Scientist: The target is a WYL domain-containing protein from Thermicanus: MRVLLRKALSQQRPIEVIYLDEKGLLTQRVIQVYHFDETHLFGYCFLRREPRTFRLDRILAMTETGKKRSKKIPV

The starting design is an antibody Fv: VH: EVQLQQSGAELVRPGASVKLSCTASGFTFTFFAMHWVKQRPEQGLEWIGRIYPGLGETRYAPKFQDKATITADTSSNTAYLQLSSLTSEDTAVYYCTRESDDSGDSLAYWGQGTTLTVSS VL: DIQMTQTTSSLSASLGDRVTISCRASQDIDNELNWYQQKPDGTVKLLIYYANKLQSGVPSRFSGSGSGTDYSLTISNLEQEDIATYFCQQARGLPWTFGGGTKLEIK

Co-folded model of the target and the binder:
Amino acid sequence: MRVLLRKALSQQRPIEVIYLDEKGLLTQRVIQVYHFDETHLFGYCFLRREPRTFRLDRILAMTETGKKRSKKIPV
Amino acid sequence: EVQLQQSGAELVRPGASVKLSCTASGFTFTFFAMHWVKQRPEQGLEWIGRIYPGLGETRYAPKFQDKATITADTSSNTAYLQLSSLTSEDTAVYYCTRESDDSGDSLAYWGQGTTLTVSS
Amino acid sequence: DIQMTQTTSSLSASLGDRVTISCRASQDIDNELNWYQQKPDGTVKLLIYYANKLQSGVPSRFSGSGSGTDYSLTISNLEQEDIATYFCQQARGLPWTFGGGTKLEIK
């Protein structure tokens, strides 16, 4: 997980995750990573269309996006 | 443990401005939205707005857009609420809050509140 | 704006009672409803989020229910420390809005 996050951050490419939120809902999210630490990931969530923080222990699967995407997101 | 320490009570005159502060600890300040909530006995609780300190992005309730300015200083882990052109309607307790860890759809942590009194 | 209504402004009950506090939204809020407790000293904490999820560290005697426009907070086995004012709040749309509060006293 951390290796993929460091790679995504350095390449400024979004990641795709399967996320189990606090409401108990599974969603697929595309995230432009801004920062992460030992427990959390901060980035732009394309599903919510806003900045969000994600718990790393709630990410069930993570993959790199295979395609180039805009690095600039509408504010 | 998450802690939000707010500045002390303020007594100010109408027409002045005031800047309230909220110093955070126990979490990475740039990862979470910080919110401000106003409480008056007759009006209850009112959401003022929020900031993402890492981005400087803000959102305001429409009634506070011309009254309040929310800022943050990431070097001191401090969020600020500035209130301008003070009137008696601004006399209230002001709370800073942090969003929940996950969804961000609740106010999970609250400061102790700062009492602002606007008096001639 | 979504208006939140708590019809009961104050409520008295005995220790050990089961108390239900109601909250109504002016439109469907799809369980995006939170409950807060404000103690007499002004201390505020989150009790329930997403209509029925218990916040960490909150006693299990607190529970939330409801859907659509009608929501409730239930306190079972009322204790002295439950003297507080209880607020509902919708997170469905900005600006977030609160109910007027229900003050709970122990007789």

How does it sit on the target?

Colleague: Everything I describe, structures and outcomes alike, is a computed prediction with no experimental check. H: and L: mark the antibody's heavy and light chains, each numbered sequentially, and unprefixed residues are the target's.

CDR-H1 and CDR-H2 lie against strands bearing Tyr34, His35, His40, Phe42, Pro51 and Thr53. CDR-H3 reaches Tyr19, Glu22, Arg48, Arg52 and Arg58, while the light chain meets the loop holding Glu22 and Lys23.

Scientist: The first step is H:Phe31 to Leu, in CDR-H1. The phenylalanine rests against His35, Phe36, Asp37, His40, Phe42 and Thr53. Does this compromise binding?

Colleague: No, it's a predicted improvement, and it carries forward. Leucine keeps that packing except against Thr53, and the backbone still hydrogen-bonds to Thr53. A smaller hydrophobic side chain may fit this patch more comfortably.

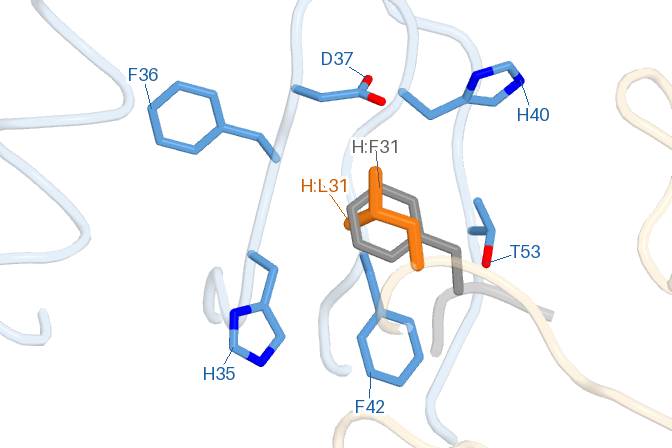
H:Phe31 to Leu beside His35, Phe36, His40 and Phe42, with the old side chain gray, the new one orange and target residues blue. These views use one predicted model apiece and draw its polar contacts as dashes; a bond that most other predictions lack is treated as absent in the text.

Scientist: In CDR-H3, H:Ser103 leans on Glu22. Does H:Ser103 to Asp reduce affinity?

Colleague: No, predicted affinity increases, so the aspartate stays. It forms salt bridges with Arg29, Arg48 and Arg52, packs against Phe54, and makes backbone hydrogen bonds to Arg48, Arg52 and Thr53. Its negative charge probably suits this arginine cluster.

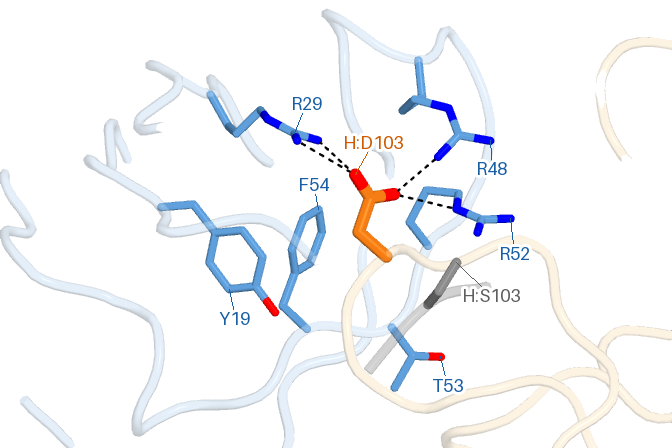
H:Ser103 to Asp near Arg29, Arg48 and Arg52, with the old binder laid onto the new pose.

Scientist: H:Tyr52, in CDR-H2, touches Phe42 and Pro51 and hydrogen-bonds to the Pro51 backbone. What does H:Tyr52 to Asn do to complex formation?

Colleague: It's predicted to leave it about the same, and tyrosine remains. Asparagine contacts only Phe42, which suggests the Pro51 contacts are dispensable here.

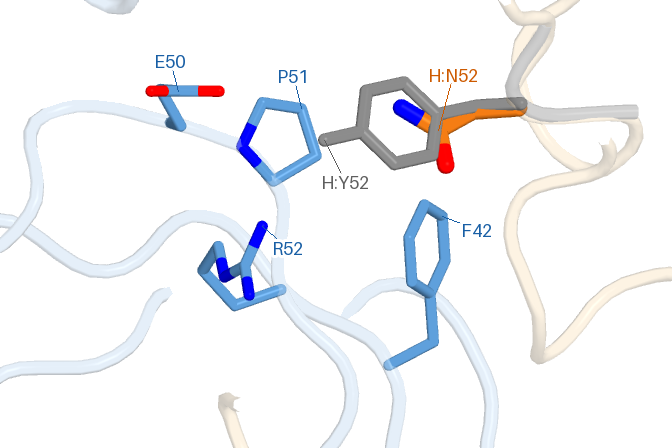
H:Tyr52 to Asn beside Phe42 and Pro51.

Scientist: In the same loop, H:Arg50 now has a salt bridge with the target's Glu50. How would H:Arg50 to Tyr change the interaction?

Colleague: It's expected to weaken it, so arginine stays. Tyrosine finds no lasting contact, and H:Glu99 also loses its salt bridge with Arg52. The missing charge pairs are a plausible cause.

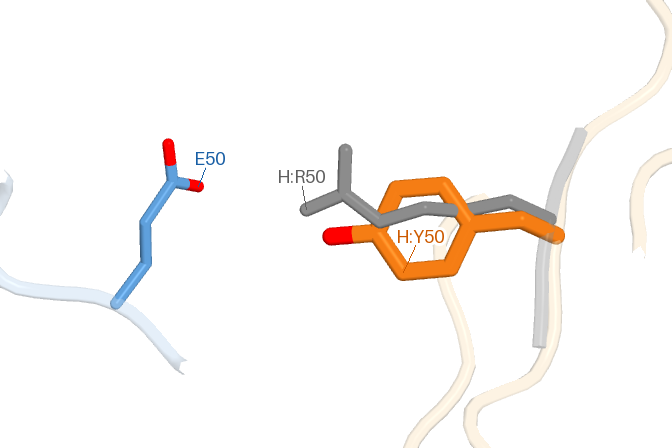
H:Arg50 to Tyr with the target's Glu50.

Scientist: H:Leu31 sits against His35, Phe36, Asp37, His40 and Phe42. Does going back, H:Leu31 to Phe, compromise the best design so far?

Colleague: Yes, modelled binding is worse, and leucine is retained. Phenylalanine touches the same residues, but H:Asp101 loses its contacts with Arg55 and its packing against His40. The larger ring may disturb how CDR-H3 settles.

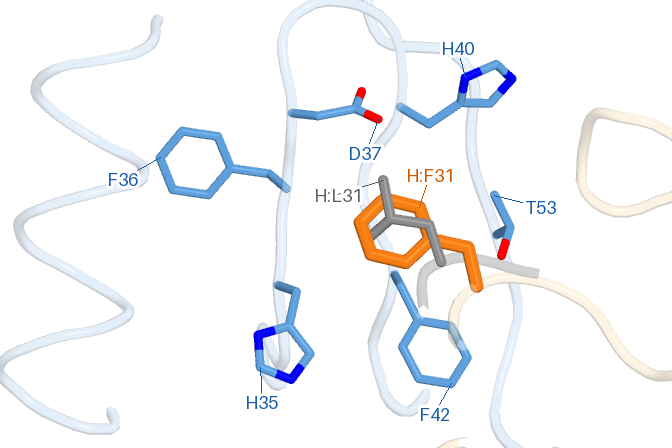
H:Leu31 to Phe among His35, Phe36, His40 and Phe42.

Scientist: Next door, H:Phe32 lies against His40 and Thr53. Does H:Phe32 to Leu lower affinity?

Colleague: Yes, computed affinity decreases, so the substitution is dropped. Leucine reaches Thr53 but not His40, and H:Asp101 loses its backbone hydrogen bond with Arg55. The ring seems needed to span both residues.

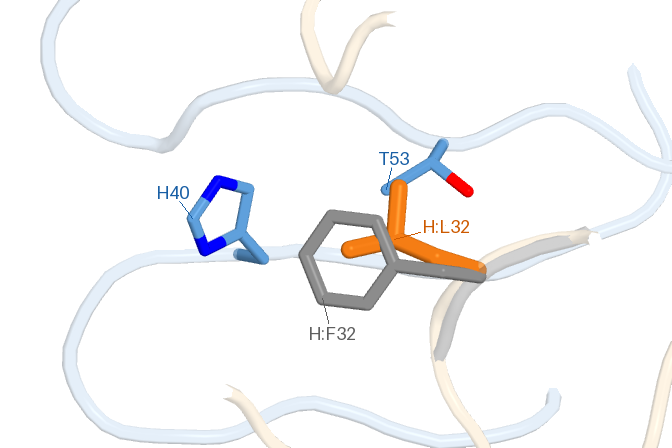
H:Phe32 to Leu with His40 and Thr53.

Scientist: Now H:Phe32 to Gln together with H:Asp101 to Tyr. The phenylalanine touches His40 and Thr53, while the CDR-H3 aspartate packs against and hydrogen-bonds with His40 and Arg55. What's the forecast for the complex?

Colleague: Its formation is predicted to be strongly disfavoured, and neither is kept. Glutamine retains only Thr53, and tyrosine only packing against His40. Both lose contacts, so I can't apportion the damage.

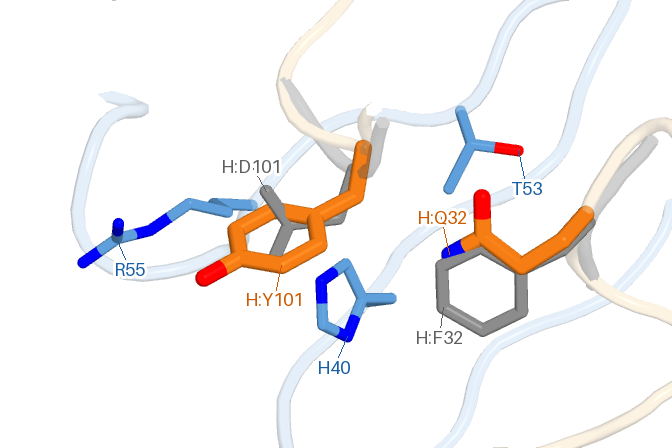
H:Phe32 to Gln and H:Asp101 to Tyr beside His40, Thr53 and Arg55.

Scientist: In CDR-H3, H:Glu99 pairs with Arg52, and H:Asp102 rests against Arg55 and the like-charged Glu22. How would H:Glu99 to Ile with H:Asp102 to Asn change the interaction?

Colleague: They're predicted to strengthen it, and both join the best design so far. Isoleucine has no stable target contact. Asparagine hydrogen-bonds to Tyr19 and packs against Tyr19, Glu22, Arg55 and Arg58. Relieving repulsion from Glu22 may help, though neither substitution is tested alone. The gain comes despite losing the salt bridges of H:Glu99 and H:Arg50.

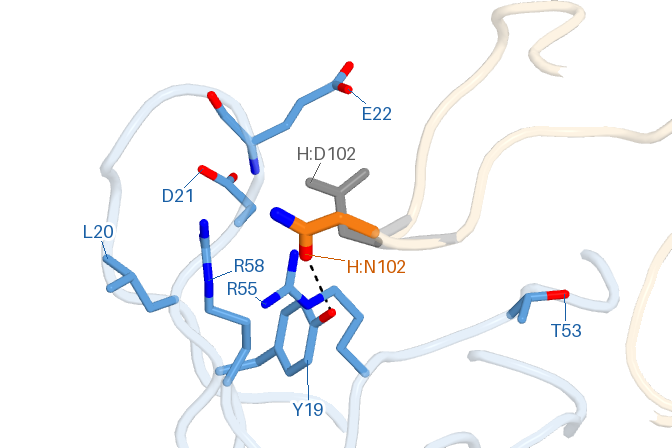
H:Asp102 to Asn near Tyr19, Glu22, Arg55 and Arg58.

Scientist: H:Asp103 pairs with Arg29, Arg48 and Arg52. Does H:Asp103 to Leu compromise binding?

Colleague: Yes, severely in the prediction, so aspartate remains. Leucine only grazes Glu22 and Arg52, and H:Asn102 loses Tyr19. A hydrocarbon can't balance the arginines' charge, which probably unsettles this stretch of the loop.

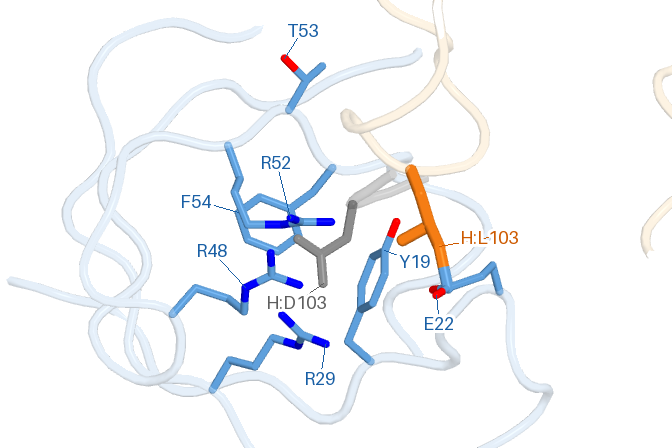
H:Asp103 to Leu with Glu22, Arg29, Arg48 and Arg52.

Scientist: H:Asp101 hydrogen-bonds to His40 and packs against it and Arg55. Does H:Asp101 to Thr reduce affinity?

Colleague: Yes, predicted affinity falls sharply, and threonine is discarded. It keeps the packing but not the hydrogen bond. That bond, or a negative charge near Arg55, apparently matters more than filling the space.

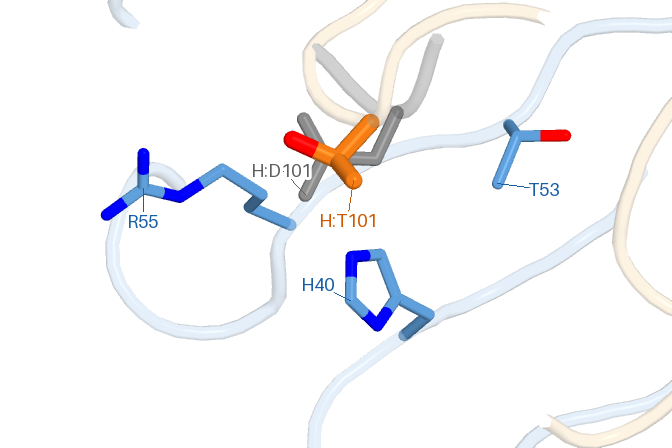
H:Asp101 to Thr beside His40, Thr53 and Arg55.

Scientist: In the light-chain framework, L:Tyr49 rests on Glu22. What do you predict for complex formation with L:Tyr49 to Lys?

Colleague: It's predicted to be essentially unaffected, so tyrosine stays. Lysine adds a salt bridge with Glu22, while H:Asn102 loses its packing against Glu22 and Arg58. Those changes may cancel.

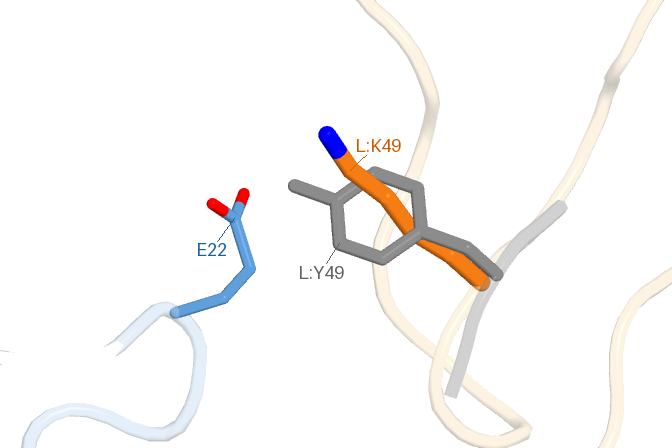
L:Tyr49 to Lys beside Glu22.

Scientist: H:Thr28, in CDR-H1, hydrogen-bonds to Asp37, and H:Leu55, in CDR-H2, covers Tyr34, Phe42 and Pro51. How would H:Thr28 to Tyr with H:Leu55 to Ala alter the interaction?

Colleague: They're expected to weaken it greatly, and both are set aside. Tyrosine touches Asp37 without the hydrogen bond, and alanine falls short of Pro51. Either the lost bond or the thinner hydrophobic cover could be responsible.

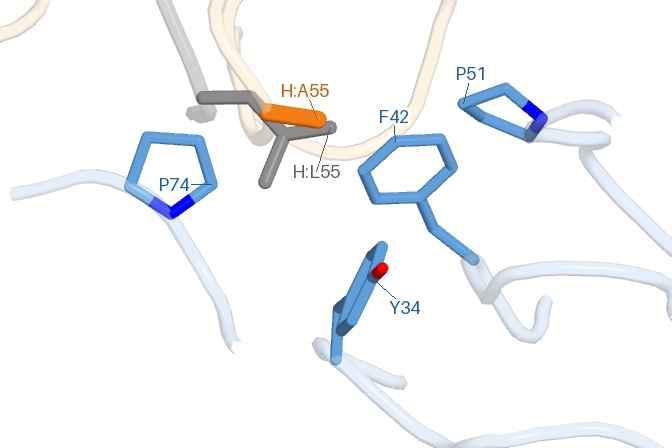
H:Leu55 to Ala with Tyr34, Phe42 and Pro51.

Scientist: H:Arg59, in CDR-H2, has no persistent target contact. Does H:Arg59 to Asp compromise binding?

Colleague: No, predicted binding roughly matches the best design so far, which stays unchanged. Aspartate doesn't engage the target either, probably explaining why the charge reversal is tolerated.

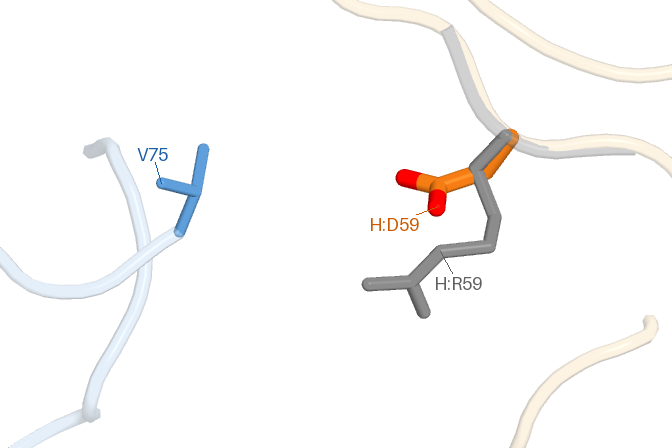
H:Arg59 to Asp with the target's Val75.

Scientist: Back in CDR-H3, H:Asp105 forms salt bridges with Arg48 and Arg52. Does H:Asp105 to His reduce affinity?

Colleague: Yes, modelled affinity drops steeply, so histidine isn't adopted. It just brushes Arg48, the binder shifts position, and H:Asp101 loses its side-chain bond to His40. Losing the negative charge is the likely cause, though bulk might contribute.

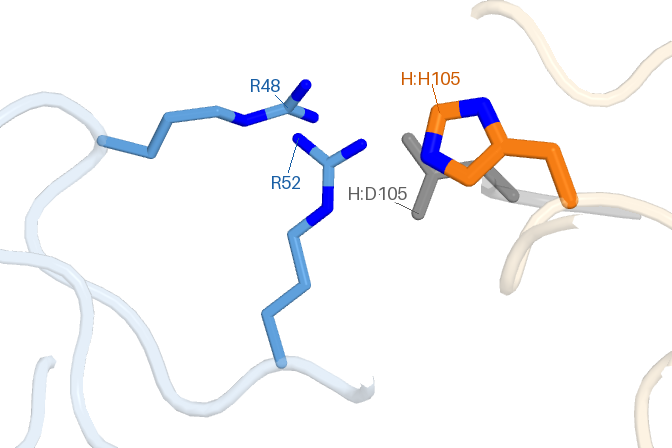
H:Asp105 to His near Arg48 and Arg52.

Scientist: And with H:Asp105 to Ser, replacing the same salt-bridging residue, how does complex formation fare?

Colleague: It's predicted to be strongly disfavoured too, and aspartate stays. Serine holds no contact with the target. Since small and large replacements both fare badly, charge is the better explanation.

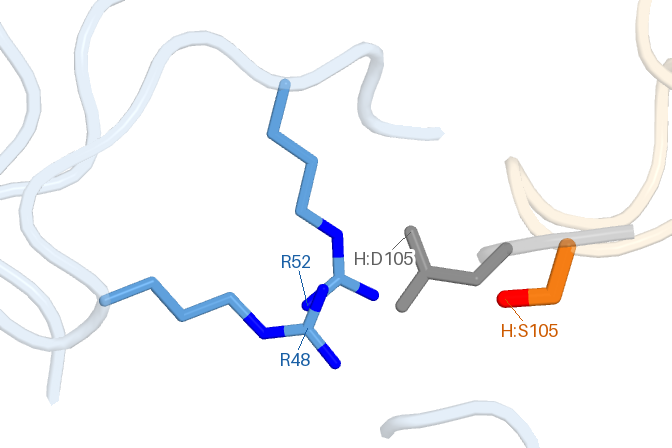
H:Asp105 to Ser near Arg48 and Arg52.

Scientist: H:Phe32 touches His40 and Thr53, and the backbone of H:Gly104 hydrogen-bonds to Arg52. How would H:Phe32 to Leu plus H:Gly104 to His change the interaction?

Colleague: They would weaken it greatly, by prediction, so neither goes forward. Leucine again misses His40, while histidine loses the Arg52 bond and only skims Glu22 and Lys23. Leucine alone did less harm in an earlier design, hinting that the loop also benefits from glycine's small size or flexibility.

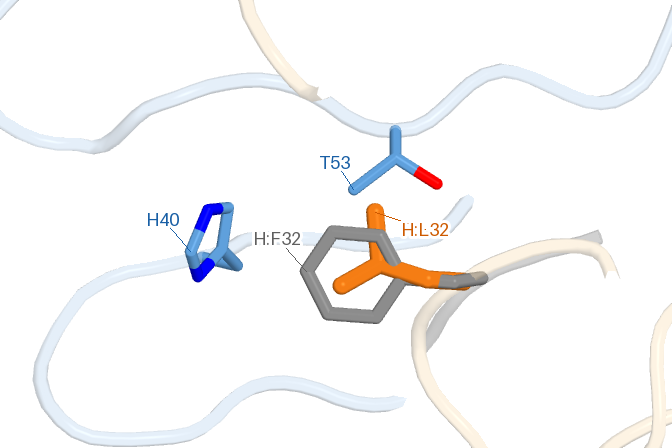
H:Phe32 to Leu beside His40 and Thr53.

Scientist: H:Tyr52 contacts Phe42 and Pro51, and H:Asp101 contacts His40 and Arg55. Does H:Tyr52 to Trp with H:Asp101 to Val compromise binding?

Colleague: Yes, predicted binding is far worse, and both are dropped. Tryptophan adds packing against Arg52 and valine against Thr53, but the hydrogen bonds to Pro51 and His40 disappear. The threonine result makes me suspect the loss of H:Asp101, though tryptophan isn't cleared.

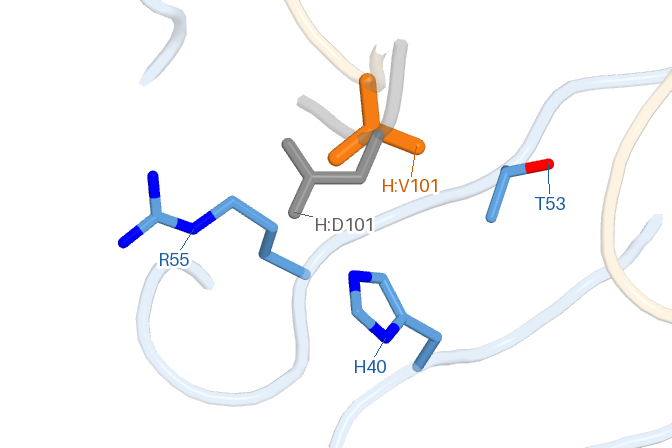
H:Asp101 to Val with His40, Thr53 and Arg55.

Scientist: H:Gly54, in CDR-H2, makes no lasting contact, and H:Asn102 touches Tyr19, Glu22, Arg55 and Arg58. Does H:Gly54 to Glu with H:Asn102 to Leu reduce affinity?

Colleague: No, computed affinity holds about steady, and the pair isn't adopted. Glutamate reaches Phe42. Leucine loses Tyr19, but packs against Arg55 and Arg58 and makes a backbone hydrogen bond with Glu22. The Tyr19 bond may be replaceable, or the substitutions may offset each other.

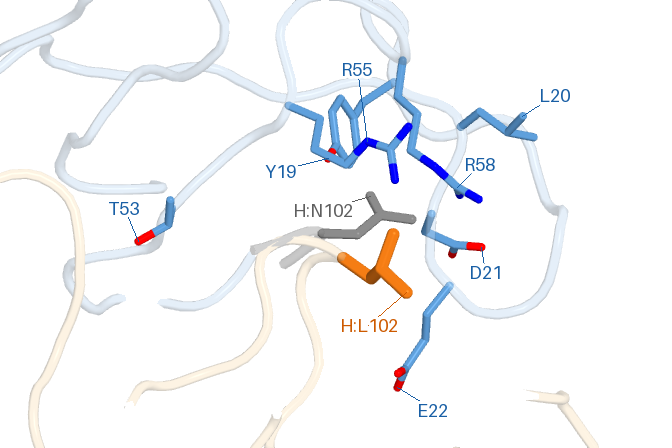
H:Asn102 to Leu near Tyr19, Glu22, Arg55 and Arg58.

Scientist: Which design is best overall?

Colleague: The one combining H:Phe31 to Leu, H:Glu99 to Ile, H:Asp102 to Asn and H:Ser103 to Asp. It's predicted to bind far better than the start, with a confidently modelled interface.

Its sequence is: VH: EVQLQQSGAELVRPGASVKLSCTASGFTFTLFAMHWVKQRPEQGLEWIGRIYPGLGETRYAPKFQDKATITADTSSNTAYLQLSSLTSEDTAVYYCTRISDNDGDSLAYWGQGTTLTVSS VL: DIQMTQTTSSLSASLGDRVTISCRASQDIDNELNWYQQKPDGTVKLLIYYANKLQSGVPSRFSGSGSGTDYSLTISNLEQEDIATYFCQQARGLPWTFGGGTKLEIK

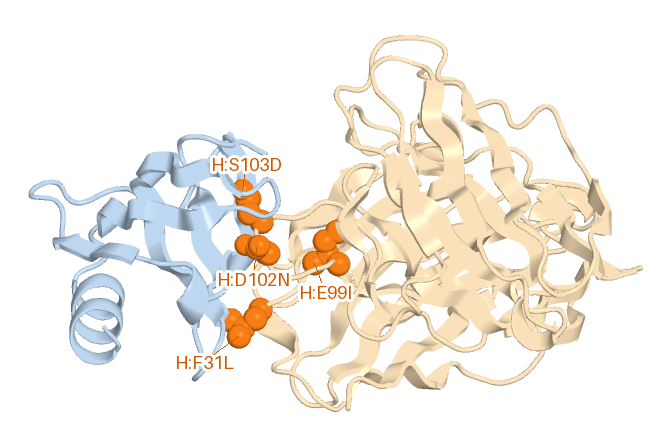
The whole final complex, with the target pale blue, the binder pale orange and side chains that differ from the start as orange spheres.

Scientist: So what does this target want from a binder?

Colleague: The predictions chiefly favour precisely placed negative charge on CDR-H3: H:Asp103 facing Arg29, Arg48 and Arg52, H:Asp105 facing Arg48 and Arg52, and H:Asp101 between His40 and Arg55. Every design replacing one of these aspartates fares far worse. Beside Glu22, a neutral residue at H:102 seems preferable, although that evidence comes from paired substitutions.

On the patch around His40 and Phe42, they favour leucine over phenylalanine at H:31, but phenylalanine over leucine at H:32. H:Thr28, H:Leu55 and H:Gly104 look worth keeping, with less certainty, and H:50 prefers arginine to tyrosine. H:52, H:59 and L:49 each tolerate a very different side chain without gain. Above all, the predictions argue against trading the aspartates' salt bridges and hydrogen bonds for packing alone.